Biochemist: The target is a bacterial BolA family transcriptional regulator: MTFGEIRERIERELGEGTKAHIEGMPGVTADHVQGLIVSPQFEGKTMIACHRMVMQLFNTEIASNELHAFTFKTFTPEQYEQQFQQISVPGKG

The starting nanobody, numbered sequentially, is: EVQLQASGGGLVQAGGSLRLSCAASGRSISDRTVAWFRQAPGKEREFVTAIDLYLGSTSYTDSVKGRFTISRDNAKNTVYLEMNSLKPEDTAVYYCATGSKLLLFGNRWSLPLQYWGQGTQVTVSS

Predicted complex (target, then binder):
């Protein structure tokens, strides 16, 4: 799967208002994927539940080993906004 | 790869305004975060503002809140920094930067800013 295909499936299937940033890991093959996913559908859910909601979209690709190294963070829009207000950049500590 | 060019600096009197541009080439920046930094003579480079171009979030250092505004024009692959009510303390070389990915560690994450533009000088006279 391409990174664009992964992003589009997440944004299409996880519900209205979902946005995802998907890219490769530096210095690793293209089948190692990292992501940041922001969705209203995560409200009120545990981190484990949010991860399951995302991973279940890729059951076929996980079973076929087409997607085997996918790590990501999940946020509600409010959680992401709060984190972005406290952004830490390289060279600051 | 992406190349950034910051422009629009100049000499302005205190209370004046400037608009800086950060034009990107090579790749679209529409799904990245772009940040502005500044470095005054004899000081360390400091964070000014950032925008997540995909999700729309913005962040500002306290000393510029209410005076500076970060914005974008995705069609031109360009980010802007509108600076109003300028003070002599805003005098610095201003840099824009972007990175390839958010780093995801525990309860903490940061922006890996690996692409930096050449700076543009802003001088605010009293």
């Amino acid at each position: 799967m391409t990174f664009g295909e992964i992003r589009e499936r997440i944004e299409r299937e996880l519900g209205e208002g979902t946005k995802a940033h998907i890219e490769g890991m530096p210095g690793v093959t293209a089948d190692h994927v990292q992501g940041l996913i922001v969705s209203p559908q995560f409200e009120g859910k545990t981190m484990i539940a949010c991860h399951r909601m995302v991973m279940q979209l890729f059951n076929t690709e996980i079973a076929s080993n087409e997607l085997h190294a996918f790590t990501f963070k999940t946020f509600t829009p409010e959680q992401y906004e709060q984190q972005f207000q406290q952004i830490s950049v390289p060279g600051k500590g | 790869e992406v190349q950034l060019q910051a422009s629009g600096g100049g000499l302005v009197q205190a209370g004046g305004s400037l608009r800086l541009s950060c034009a990107a080439s090579g790749r679209s920046i529409s799904d990245r975060t772009v940040a502005w930094f500044r470095q005054a003579p004899g000081k360390e480079r400091e964070f000014v503002t950032a925008i997540d171009l995909y999700l729309g979030s913005t962040s500002y250092t306290d000393s510029v809140k209410g005076r500076f505004t970060i914005s974008r024009d995705n069609a031109k692959n360009t980010v802007y920094l509108e600076m109003n009510s300028l003070k002599p303390e805003d005098t610095a070389v201003y840099y824009c930067a972007t990175g390839s990915k958010l780093l995801l560690f525990g309860n903490r994450w940061s922006l890996p800013l690996q692409y930096w533009g050449q700076g543009t000088q802003v001088t605010v006279s009293s």

Structural biologist: All structures and binding outcomes here are computed predictions of the interface, untested by experiment.

Biochemist: Is binding to the target preserved in the nanobody's S59W mutant?

Structural biologist: No, it's predicted to be reduced. In CDR2, S59 lies against target F84 and hydrogen-bonds to its backbone. With tryptophan there is no reliable docking, perhaps because the ring is too bulky for so close an approach.

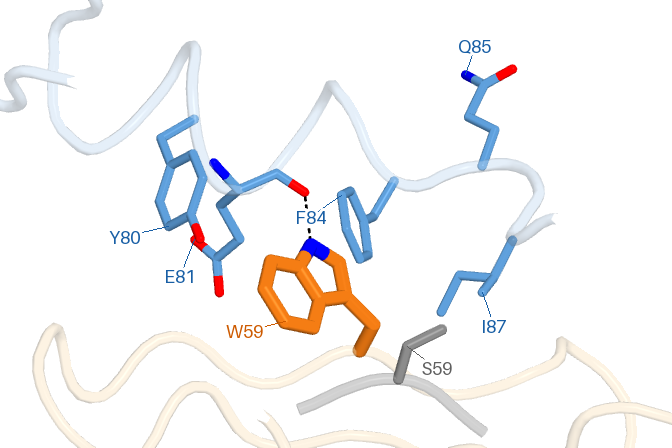
S59W near target F84 and Q85, with the old side chain gray, the new one orange and target residues blue. Each close-up shows one of several predicted models, with close polar atoms joined by dashes; only those that persist from model to model count as bonds in the text.

Biochemist: Is binding lost with Y54T?

Structural biologist: Yes, predicted binding declines. Y54, also in CDR2, hydrogen-bonds to target E11 and rests on K19 and A20. The mutant has no convincing placement; threonine may be too short to reach them.

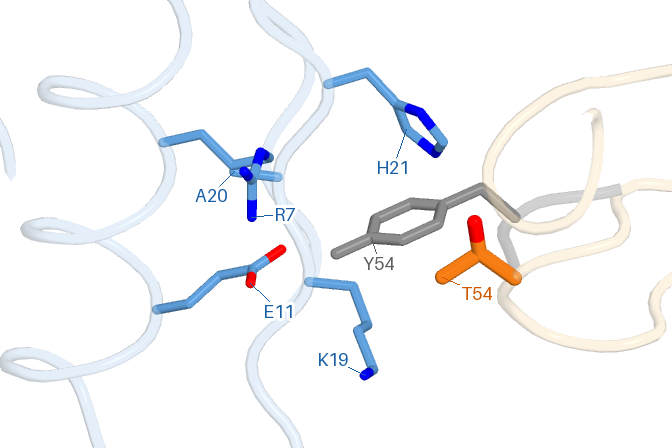
Y54T with target E11, K19 and A20.

Biochemist: Is Y54E a stronger binder than the running best?

Structural biologist: No, it's modelled as equivalent, so tyrosine stays. The tyrosine's contacts go, and glutamate puts a negative charge near target E11. That should repel, but the nanobody shifts, which may offset the cost.

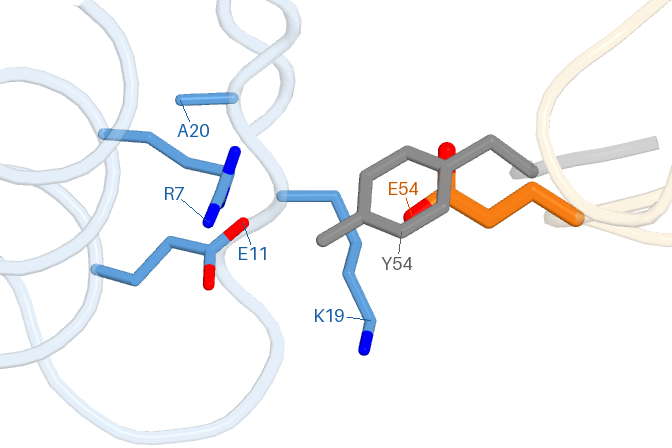
Y54E with target R7, E11 and K19.

Biochemist: Would you keep S59G or drop it?

Structural biologist: Either way; predicted binding hardly moves, and serine stays. Glycine only grazes target F84 and lacks the hydrogen bond. The pose changes, binder T58 loses its backbone bond to target Q85, and binder S57 settles against target Y80. Position 59 seems to tolerate shrinkage better than bulk.

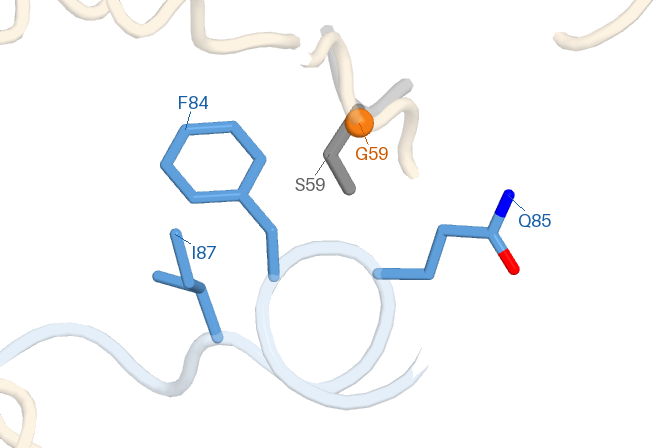
S59G with target F84 and Q85.

Biochemist: What's the effect of Y54I?

Structural biologist: Neutral, as computed, so it isn't adopted. Isoleucine gives up the bond to target E11 and, in a shifted pose, meets H21, L36, V38 and Y80. Binder L53, S59 and L104 gain contacts, while T33 and F47 leave target F84 and I87. The trades apparently balance.

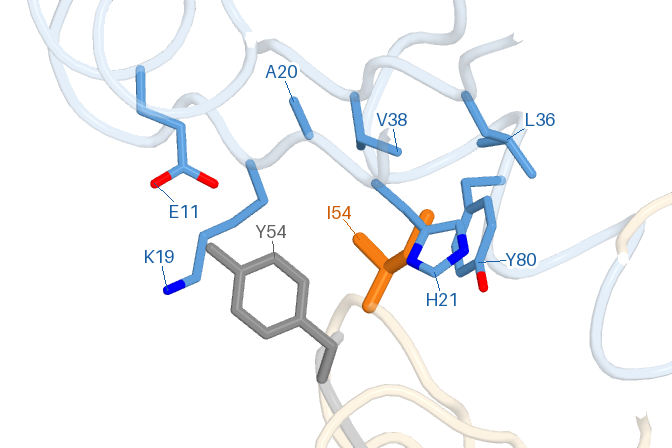
Y54I with target E11, H21, L36, V38 and Y80.

Biochemist: Is binding worse or better with S100P and G106S together?

Structural biologist: Neither; it's predicted to be unchanged, and both are left behind. In CDR3, position 100 just brushes target E23 as either residue, and 106 makes no lasting contact. Framework F47 loses target I87, at no evident cost.

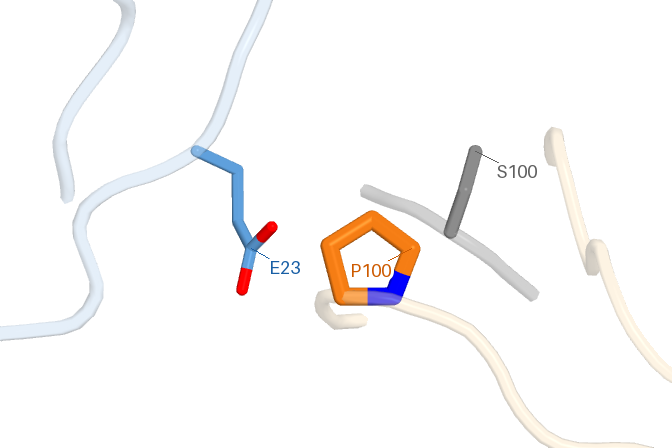
S100P beside target E23.

Biochemist: Is binding preserved with D52L?

Structural biologist: No, it's predicted to be greatly reduced. D52 in CDR2 hydrogen-bonds to target Y80 and sits against both Y80 and F84. Leucine leaves no credible complex. Despite the aromatic neighbours, this spot seems to need a compact polar group.

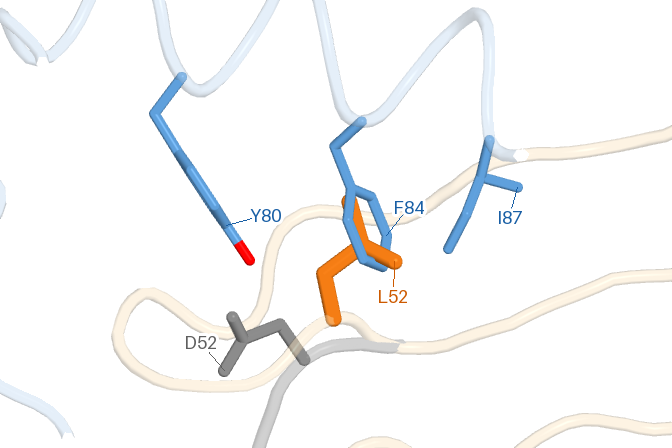
D52L laid onto the earlier design's pose, with target Y80 and F84.

Biochemist: Is binding lost with S57R?

Structural biologist: Yes, modelled binding declines. S57 in CDR2 hydrogen-bonds to target E81 and touches F84. Arginine could in principle pair with E81, yet the docking becomes uncertain. Its long, charged chain may fit poorly here.

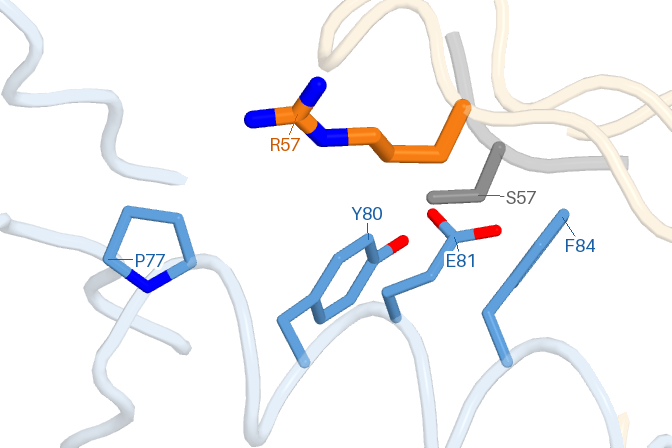
S57R with target Y80, E81 and F84.

Biochemist: Is the T33A and Y54H double mutant stronger than the running best?

Structural biologist: No, it's predicted to be equivalent, so neither is retained. Alanine in CDR1 gives up threonine's contact with target F84. Histidine keeps the bond to target E11 and adds one to the A20 backbone. The pose shifts, bringing binder S57 onto target Y80 and binder W109 onto target L36. The replacements' separate effects are unknown.

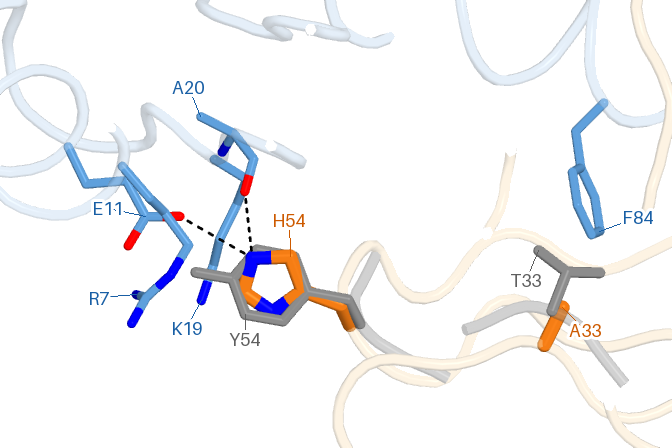
Y54H and T33A with target E11, A20 and F84.

Biochemist: Would you keep K101R or drop it?

Structural biologist: Either way; computed binding is similar, and lysine stays. K101 in CDR3 lies on target H21 and Q34, its backbone bonded to E23. Arginine instead bonds to the target's I22 backbone and leans on E23. Binder L55 gains target H21, while F47 and D52 lose packing, so it looks like an even exchange.

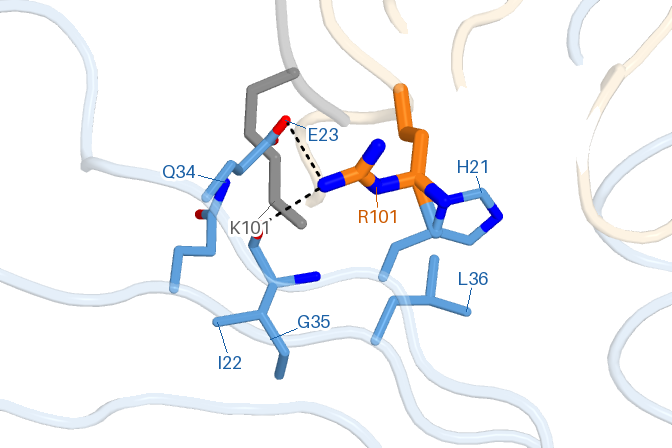
K101R with target H21, I22, E23 and Q34.

Biochemist: What does D31L do to binding?

Structural biologist: Negative, by prediction. D31 in CDR1 bonds to target H21 through its backbone, which leucine could also do, yet no dependable pose emerges. The contacts don't explain this one.

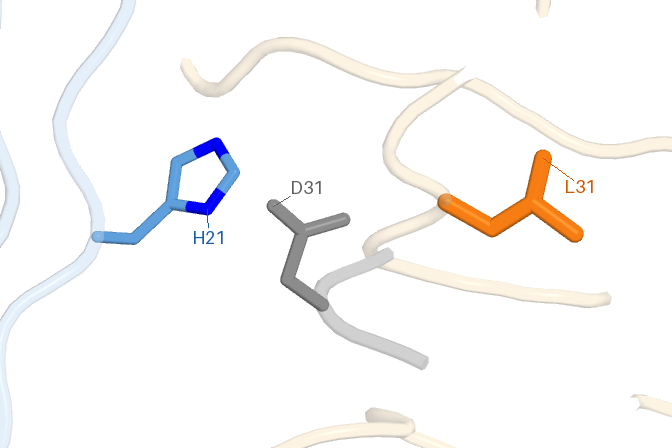
D31L laid onto the earlier design's pose, with target H21.

Biochemist: Is binding worse or better with S57N?

Structural biologist: Better, as modelled, and this becomes the running best. Asparagine keeps serine's bond to target E81 and contact with F84, and also lies against Y80, although binder D52 stops packing there. A slightly longer neutral side chain seems to fill the space well.

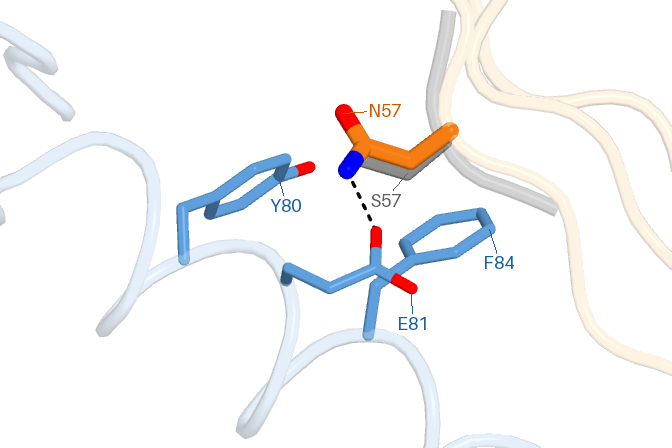
S57N with target Y80, E81 and F84.

Biochemist: Is binding preserved when Y54S is added to that?

Structural biologist: No, it's predicted to be reduced. Tyrosine here bonds to target E11 and rests on K19 and H21, whereas serine holds nothing consistently. Binder L102 also leaves target G35 and L36, though W109 gains L36. Like threonine, serine is probably too short.

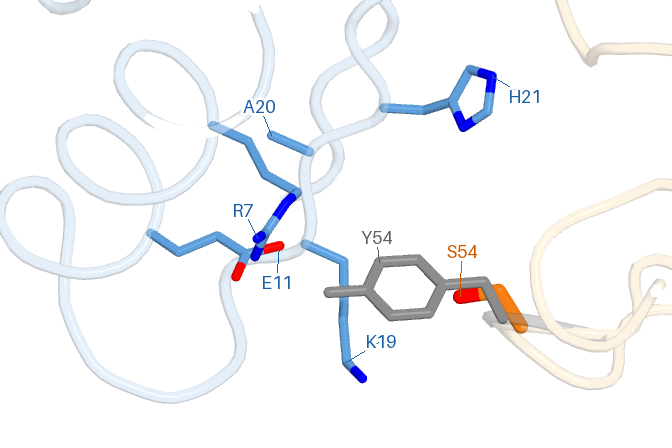
Y54S with target E11, K19 and H21.

Biochemist: Is binding lost with K101S?

Structural biologist: No, the prediction is a gain, and serine joins the running best. Both residues touch target H21, and binder Y54 now also reaches target R7. Removing a long side chain may help the loops settle, though the contacts offer little explanation.

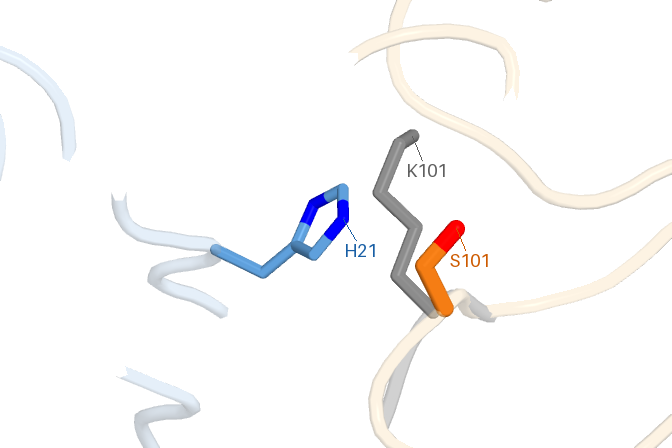
K101S beside target H21.

Biochemist: Is the L104F and P112R double mutant stronger than the running best?

Structural biologist: Yes, it's predicted to be stronger, and both CDR3 replacements carry forward. L104 only skims target K73, while phenylalanine lies across G35, L36 and K73. P112 has no stable contact, and arginine lightly touches target P26 and Q34. Binder W109 also gains target I87. The ring plausibly helps by covering the strands, but neither replacement is tested alone.

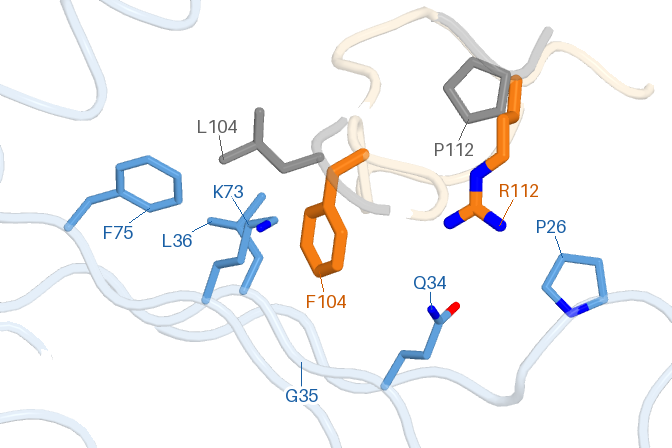
L104F and P112R with target P26, Q34, G35, L36 and K73.

Biochemist: Would you keep N57Y or drop it?

Structural biologist: Either way; expected binding is about level, so asparagine stays. Tyrosine covers target Y80, E81 and F84 without bonding to E81. Binder D52 and S101 lose their bonds to target Y80 and E23, and binder W109 leaves target L36. The ring's packing may compensate.

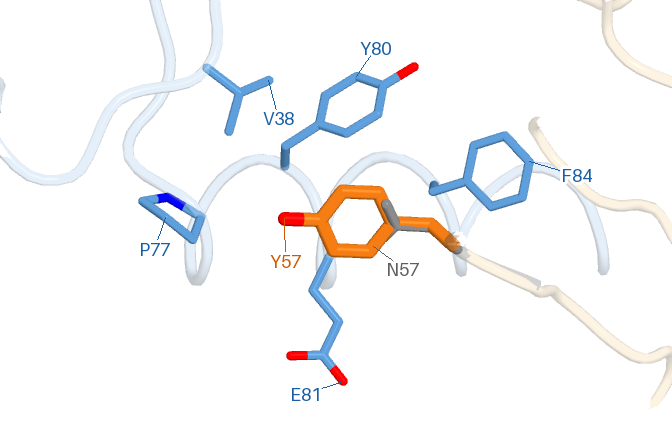
N57Y with target Y80, E81 and F84.

Biochemist: What's the effect of S101Q?

Structural biologist: Negative, as computed. Glutamine still touches target H21 but loses the backbone bond to E23 that serine makes in the running best. Binder W109 also loses target F75 and its bond to the Q83 backbone. The longer side chain may unseat CDR3.

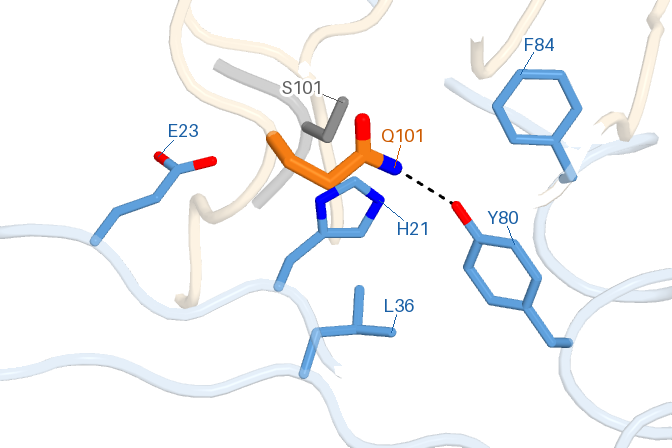
S101Q with target H21 and E23.

Biochemist: Is binding worse or better with Y54F and S101A together?

Structural biologist: Much worse, by prediction. Each removes a hydroxyl. Phenylalanine loses the bond to target E11 and lies among K19, A20, H21, L36 and Y80. Alanine loses target H21 and E23, only brushing L36 and Y80. Binder D31 and D52 gain some contacts, but D52, N57 and S59 lose bonds to target H21, E81 and the F84 backbone. The polar network seems disrupted, though neither replacement can be blamed alone.

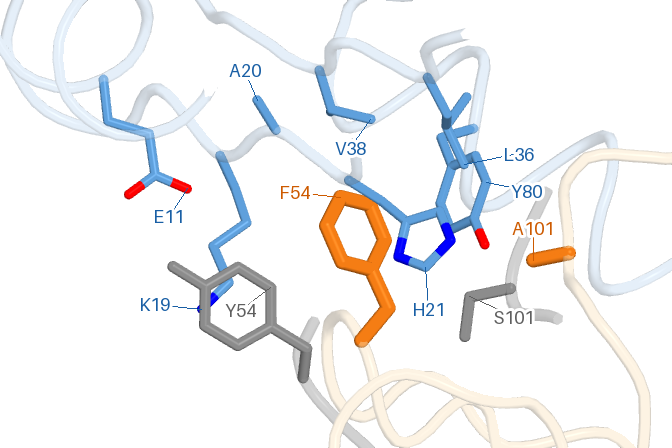
Y54F and S101A with target E11, K19, H21, L36 and Y80.

Biochemist: Which design is best overall?

Structural biologist: The one with S57N, K101S, L104F and P112R. It has a confidently modelled interface and is predicted to bind far better than the start: EVQLQASGGGLVQAGGSLRLSCAASGRSISDRTVAWFRQAPGKEREFVTAIDLYLGNTSYTDSVKGRFTISRDNAKNTVYLEMNSLKPEDTAVYYCATGSSLLFFGNRWSLRLQYWGQGTQVTVSS

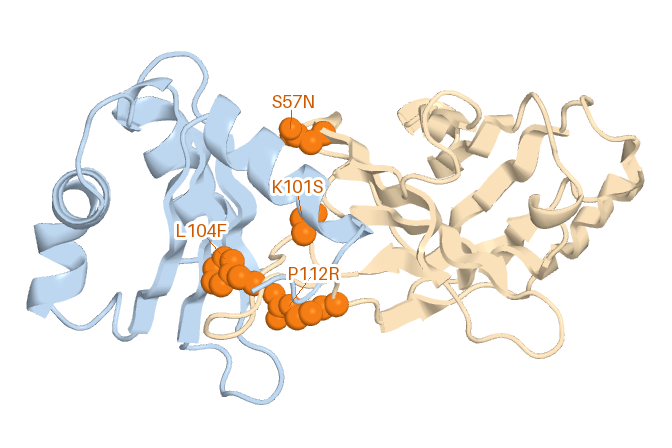
The final complex, target pale blue and binder pale orange, with side chains that differ from the start as orange spheres.

Biochemist: What does this target want from a binder?

Structural biologist: The predictions favor small polar CDR2 side chains against the target helix bearing Y80, E81 and F84. That means aspartate at binder 52, asparagine at 57, where tyrosine does about as well, and serine at 59. Position 54 suits tyrosine reaching target E11, K19 and H21, though glutamate and isoleucine are tolerated in the starting design.

In CDR3 they favor serine at 101, beside target H21 and E23, with hydrophobic side chains around it. Binder L102 and F104 cover the strand at target G35 and L36, while W109 spans target L36, F75 and the helix. Binder F47, L103 and L111 gather on target I87. R112 comes with F104, but its own contribution is unknown.

The predictions argue against leucine at binder 31 or 52, serine or threonine at 54, arginine at 57, tryptophan at 59, glutamine at 101, and Y54F combined with S101A.